# Fitting a nanobody to an archaeal peroxiredoxin

The surface this nanobody covers consists of exposed strand residues, neighbouring loops and part of a helix, with hydrophobic side chains lying beside backbone groups available for hydrogen bonding. It belongs to an archaeal thioredoxin-dependent peroxiredoxin, an enzyme that reduces peroxides.

Target sequence: MGELVDGSVFKNGWTIIFFYPKASSPGCTIQACEFRDLSEDLSNVGAQIFGVSSDKKHHQLRFKEERGLDFSLLSDSKNELQKALGMKKSLGLLPGRVTFIVDSNGIIKDVFNSQLRFKQHAKRALNKLKQQ

Starting nanobody: QVQLQESGGGLVQPGGSLRLSCAASGSTSSIKEMGWYRQAPGKQRELVAAIDTRGPTLYADSVKGRFTISRDNAKNTVYLQMNSLKPEDTAVYYCTALVEGEVNPYWGQGTQVTVSS

Folding the sequences together gives this model.
Amino acid sequence: MGELVDGSVFKNGWTIIFFYPKASSPGCTIQACEFRDLSEDLSNVGAQIFGVSSDKKHHQLRFKEERGLDFSLLSDSKNELQKALGMKKSLGLLPGRVTFIVDSNGIIKDVFNSQLRFKQHAKRALNKLKQQ
Amino acid sequence: QVQLQESGGGLVQPGGSLRLSCAASGSTSSIKEMGWYRQAPGKQRELVAAIDTRGPTLYADSVKGRFTISRDNAKNTVYLQMNSLKPEDTAVYYCTALVEGEVNPYWGQGTQVTVSS
Repeated sequence: MGELVDGSVFKNGWTIIFFYPKASSPGCTIQACEFRDLSEDLSNVGAQIFGVSSDKKHHQLRFKEERGLDFSLLSDSKNELQKALGMKKSLGLLPGRVTFIVDSNGIIKDVFNSQLRFKQHAKRALNKLKQQ
Repeated sequence: QVQLQESGGGLVQPGGSLRLSCAASGSTSSIKEMGWYRQAPGKQRELVAAIDTRGPTLYADSVKGRFTISRDNAKNTVYLQMNSLKPEDTAVYYCTALVEGEVNPYWGQGTQVTVSS
């Protein structure tokens, strides 16, 4: 599943990749739960969802189970995916809160960077894709 | 391109107050969020406070009730009022700005705050 993070992962429609600073934190919980609450609508417009953080895999699995998240959470502990998407390492080690919409050709079509608009990450993605 | 300049740091006794300022210059019309992060020696950088251009704010639990972020929209300047300062607040404080459509935030160079007897 994560083995094909290249162009082949994108071939079946839209891909939403959302980064969050820390699994199970209050802001990240609100953000991830909004993606969960909108996941059927996003699937209906042809989108798959990946949540990404630098947390270890077992913390992410616990977060997913506790919150009933129905999409994949990816551990980017070595910052390889961040780098590939153009996210520069900040003065700290925690990633920012950024959401990417990627088309079937692997081209980034939208970038939303917001630390405090937790629910808007999912809402913006749905609104953007409904306009397609 | 956005440039950020912090000011107002310094040495203060526990229980004291400081007010940090951050002025944004350059292409500032697309700034949508500004905020403050801090980094203490040997620790990861952490969010302190953020403010949206529409007004909503966010605070770290460790500073809630003691710190207030505010913004002067006309000057593209944000302030961090820091009251009831504790030694644990000692850090370099960095201003940030998030610009619409950009992946990466802009950072200031930082200002040192030291809370010590």

All structures and binding outcomes here come from computation, and none has been measured. Each round makes replacements in the parent sequence, meaning the best nanobody so far, and is judged against it.

## CDR1 and CDR2 at the target's S114 to R117 loop

Round 1 makes K32→L/D52→P, and computed binding goes down sharply. In the parent, binder D52 forms a salt bridge with target R117, which binder K32 only grazes. The variant cannot be placed reliably, so its contacts are unknown. Proline removes the charge and may distort CDR2, but either replacement could be responsible, and neither is kept.

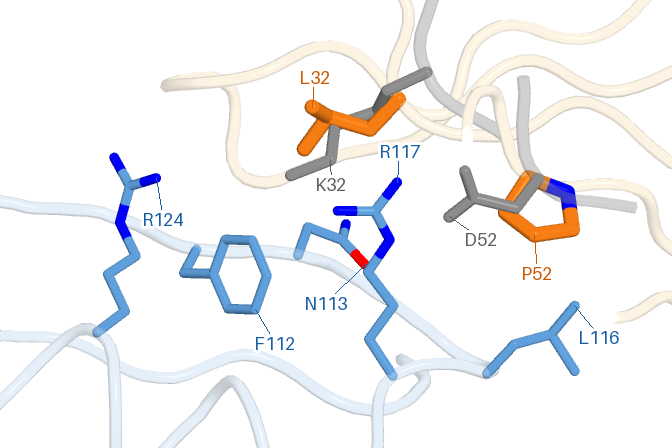
K32→L/D52→P near target L116, R117 and R124, with old side chains in gray, new ones in orange and target residues in blue. Throughout, dashed lines are the polar contacts of just the one model drawn; the description keeps to bonds found in a majority of the models.

Round 2, D52→Y/G101→A, comes out ahead in the prediction. Binder Y52 lies against target R117 in place of the salt bridge, and binder R54 no longer holds its positive charge near that arginine. In CDR3, A101 only brushes target V111, as the glycine did. Its neighbour E100, however, trades a salt bridge with target R124 for contact with target F112 and a main-chain hydrogen bond to target N113. Alanine may steady CDR3 along the strand, though the two replacements are not tested separately. Both enter the parent sequence.

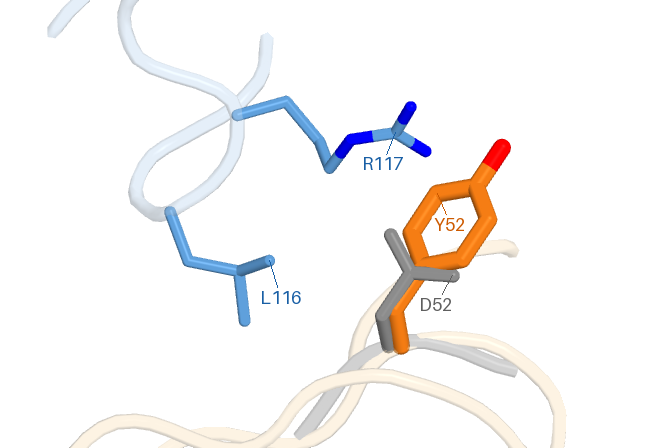
D52→Y beside target L116 and R117.

With I51→N/E102→G, round 3 is predicted to bind much worse. Binder I51 has little contact with target L116, while binder E102 makes a backbone hydrogen bond to target N113. No dependable complex emerges for the variant. Position 51 usually faces a nanobody's core, so asparagine may disturb the fold, and glycine may loosen CDR3. The parent stands.

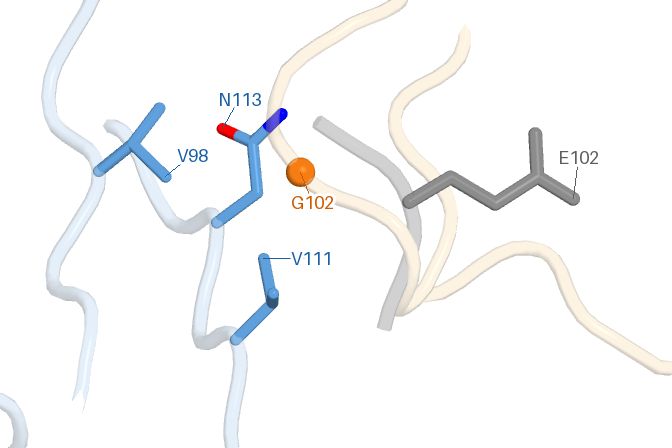
E102→G near target V98, V111 and N113, with the variant overlaid on the parent's pose.

In round 4, E33→Q/P56→A is predicted to be strongly deleterious. Binder E33, in CDR1, rests against target S114 and L116 and hydrogen-bonds to S114 and the backbone of Q115 and L116. Binder P56 only skims that leucine. Glutamine has glutamate's size but turns one acceptor into a donor, which may suit this loop poorly. The variant's placement is too uncertain to confirm that, and it is dropped.

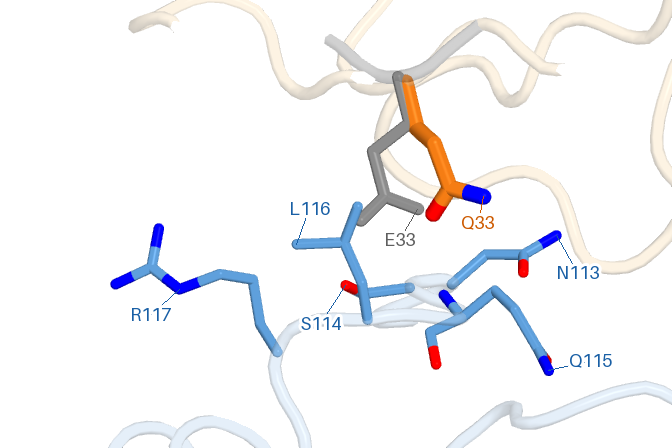
E33→Q beside target N113 through R117, superimposed on the parent's pose.

## Around target L116 and the nearby strand

Round 5 tries L58→D/L98→V and falls far behind in the prediction, leaving the parent unchanged. Binder L58 in CDR2 covers target L116 and F118, and binder L98 in CDR3 lies along target N113 to Q115. There is no trustworthy new arrangement to inspect, but aspartate would put a charge against hydrophobic side chains, and valine would have less reach.

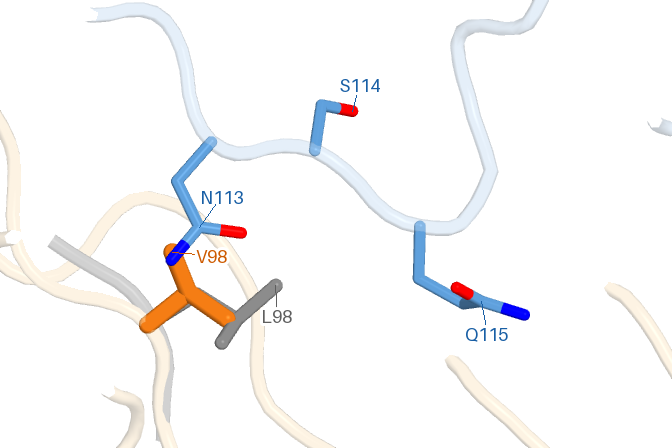
L98→V with target N113, S114 and Q115, shown in the parent's pose.

Round 6, A50→W/P56→I, is far inferior by the score. The small binder A50 sits directly against target L116, where tryptophan may not fit, and losing binder P56 could reshape CDR2. Both explanations are inferences, since the variant finds no convincing position. It is discarded.

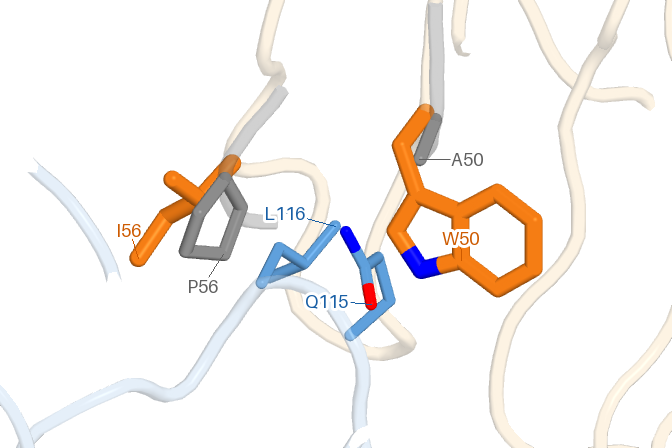
A50→W/P56→I near target Q115 and L116, overlaid on the parent's pose.

For E33→F/A101→F in round 7, computed binding drops steeply. Phenylalanine cannot supply the side-chain hydrogen bonds of binder E33, and a second ring might crowd target V111 beside binder position 101. The modelled complex is too unreliable to distinguish these effects, and the parent is retained.

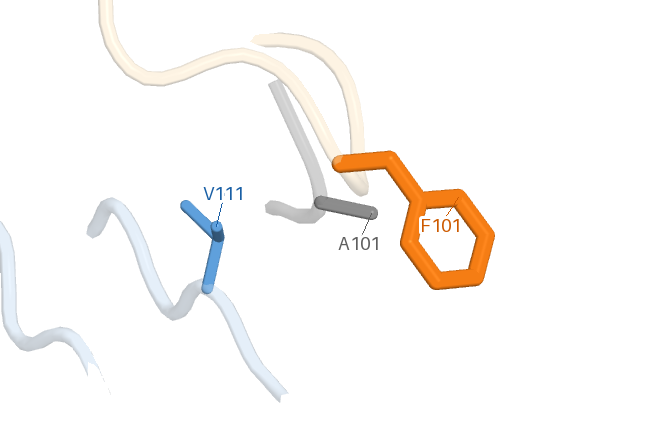
A101→F beside target V111, with the variant placed in the parent's pose.

## CDR3 between the strand and the target's G86 to K88 loop

Round 8 introduces E100→S/N104→D and is predicted to bind far worse. In the parent, binder E100 lies along target F112 and N113. Binder N104 nestles against target M87 and K88 and hydrogen-bonds to the backbone of G86 and K88. Aspartate lacks asparagine's donor group and would be a poor partner for backbone carbonyls. That is a plausible cause, but the variant has no reliable placement, and neither replacement is kept.

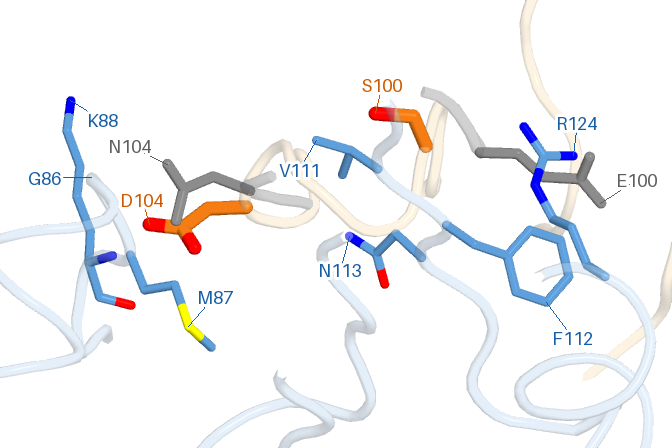
E100→S/N104→D with target G86 to K88, V111 to N113 and R124, superimposed on the parent's pose.

In round 9, Y52→D/V103→P is predicted to be beneficial. Binder P103 keeps valine's contacts with target F100 and V111 and the backbone hydrogen bond to target N113, while giving up target M87. The restored binder D52 hardly reaches target L116 and R117, and binder R54 moves against R117 despite their like charges. These contacts do not explain the gain, although proline may hold CDR3 in a shape that fits the strand. Both replacements carry forward.

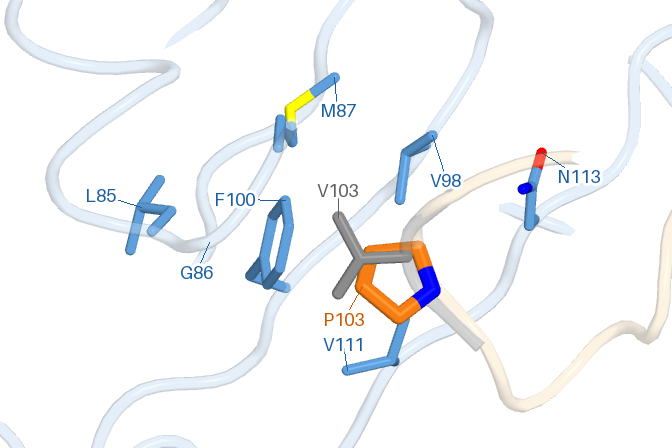
V103→P among target M87, F100, V111 and N113.

Round 10, N104→G/P105→I, comes out far behind in the prediction. Glycine at binder 104 has no lasting contact with the target, while isoleucine at 105 presses on target N113, which proline scarcely met. The nanobody shifts: its K32 reaches target R117 and its Y37 meets target P95, but its L98 and E100 lose their respective contact and main-chain bond with target N113. The new contacts apparently cannot make up for the lost ones, so the parent stays.

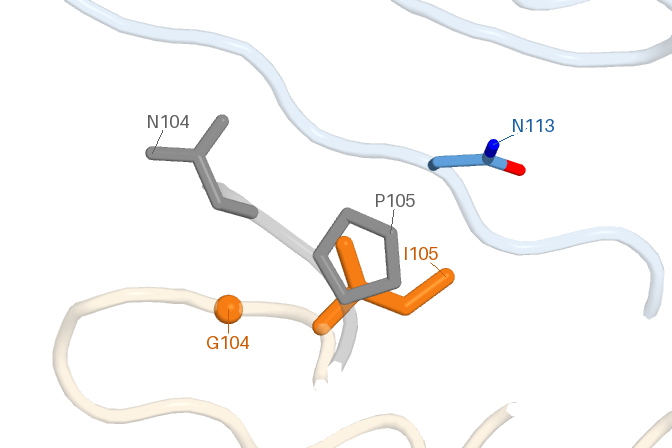
N104→G/P105→I near target N113, with the parent overlaid on the variant's pose.

## The binder's leucines and its polar contacts

With L58→I/A101→G in round 11, computed binding goes down. Binder I58 touches target F118 as well as L116, but binder A50 loses L116. Binder D52 regains its salt bridge with target R117. Binder E100 returns to target R124, giving up target F112 and the main-chain bond to N113. This reverses the CDR3 change of round 2 and suggests an indirect role for alanine 101. The variant is set aside.

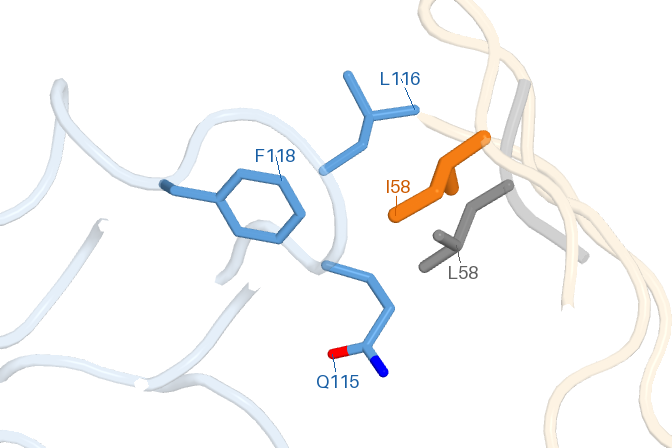
L58→I beside target Q115, L116 and F118.

Round 12 pairs L58→P/N104→Y and is much inferior by the score. The parent's L58 covers target L116, and its N104 bonds to the target's G86 to K88 loop. Proline could disrupt the binder's strand, and tyrosine is probably too large to copy asparagine's bonds. With no credible binding geometry for the variant, the cause stays open and the parent remains.

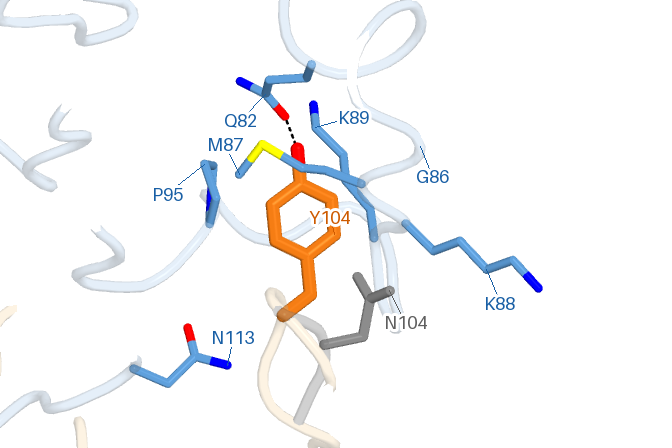
N104→Y with target G86 to K89, Q82, P95 and N113.

L98→V/A101→G, in round 13, is predicted to bind worse. The shorter binder V98 retains target N113 but no longer reaches S114, and binder E33 loses its bond to the backbone of target L116. As in round 11, glycine at 101 comes with binder E100 leaving target F112 for R124. The repetition supports a preference for alanine without isolating it. Neither replacement is adopted.

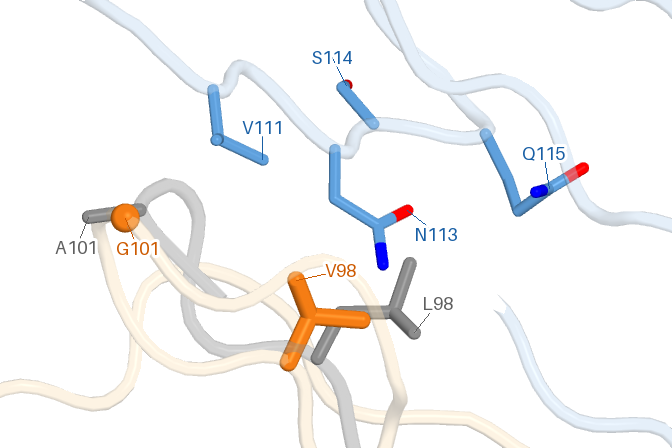
L98→V/A101→G near target V111 and N113 to Q115.

Round 14 makes E33→I/L58→N, which is predicted to be severely deleterious. Isoleucine would put hydrocarbon where binder E33 accepts hydrogen bonds, and asparagine would put a polar group against target L116. Both look like chemical mismatches, though the variant cannot be positioned with confidence. The parent continues.

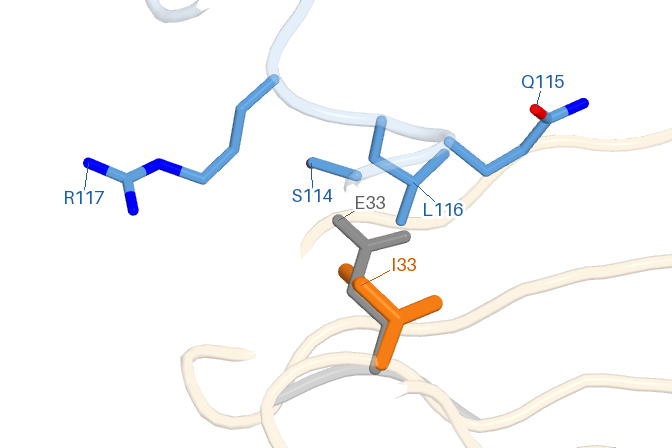
E33→I against target S114 to R117, shown in the parent's pose.

In round 15, R54→A/N104→L sends computed binding far down. Binder A54 loses contact with target R117, and salt bridges form from binder D52 to R117 and from binder E100 to target R124. Binder L104 still rests on target M87 and K88 but makes no hydrogen bonds to that loop's backbone. Since the charge pairing looks more favorable, those missing bonds are a likely cause, although losing R54 may also matter. The pair is dropped.

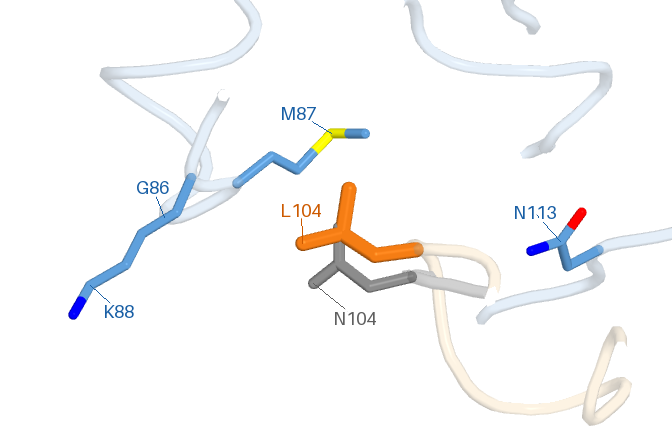
N104→L with target G86, M87, K88 and N113.

## Around target Q115

Round 16, A50→L/P105→R, is predicted to be about neutral. Binder L50 meets target Q115 instead of L116, and binder R105 only grazes Q115. Binder D52 and T53 gain a salt bridge and a hydrogen bond, respectively, with target R117, while binder E33 loses its bonds to target S114 and the L116 backbone. Gains and losses seem to cancel, and the parent sequence is kept.

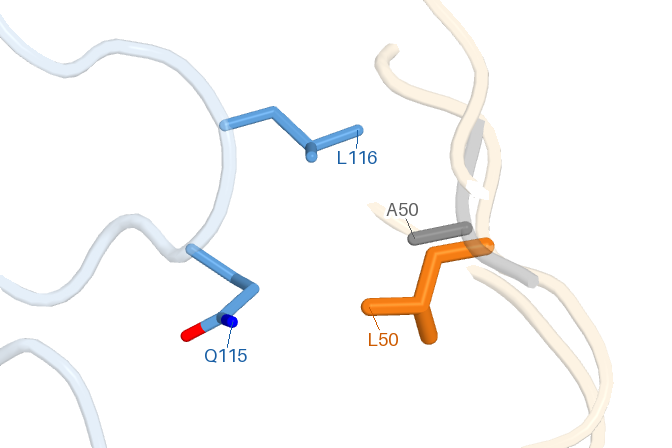
A50→L beside target Q115 and L116.

Round 17 tests L98→F/E100→V and comes out behind in the prediction. Binder F98 leans on target Q115, leaving the N113 and S114 surface that leucine covered. Binder V100 preserves the contact with target F112 and the main-chain bond to N113, but cannot make the salt bridge that the parent's E100 forms with target R117. Binder D52 takes up that arginine instead. Either loss could account for the result, and neither replacement is carried forward.

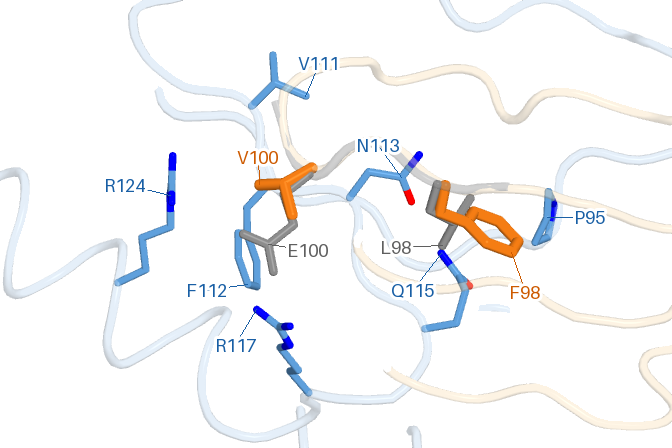
L98→F/E100→V near target F112, N113, Q115, R117 and R124.

## The whole interface

The best design is the one from round 9: QVQLQESGGGLVQPGGSLRLSCAASGSTSSIKEMGWYRQAPGKQRELVAAIDTRGPTLYADSVKGRFTISRDNAKNTVYLQMNSLKPEDTAVYYCTALVEAEPNPYWGQGTQVTVSS

It is predicted to bind far better than the starting nanobody. Because position 52 returns to aspartate, the only net replacements are G101→A/V103→P, so the overall gain belongs to that CDR3 pair. Both restrict the backbone, which suggests that loop shape matters more here than added side-chain bulk.

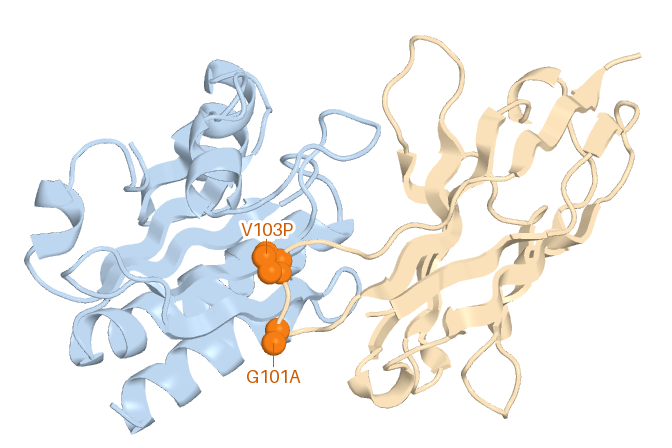
The whole final complex, with the target in pale blue, the binder in pale orange and the side chains of G101→A/V103→P as orange spheres.

The predictions favor a CDR3 that lies along the target's V111 to N113 strand, with backbone hydrogen bonds from binder positions 100, 102 and 103 to target N113. The preferred combination has glutamate at 100, alanine at 101 and proline at 103, the last against target F100 and V111. Binder 104 is best left as asparagine, whose amide bonds to the backbone of target G86 and K88. Every variant that replaces it fares far worse in the prediction, though always alongside a second replacement.

Around target S114 to L116, the predictions favor glutamate at binder 33 for hydrogen bonding and leucines at 58 and 98 for close packing. Alanine suits position 50, where leucine is tolerated in one pairing. They argue against polar residues or proline at 58, tryptophan at 50 and added glycine in CDR3, again on paired evidence. Extra salt bridges are a poor guide: those from binder D52 to target R117 and from binder E100 to target R124 reappear in several variants, none of which is predicted to bind better than its parent.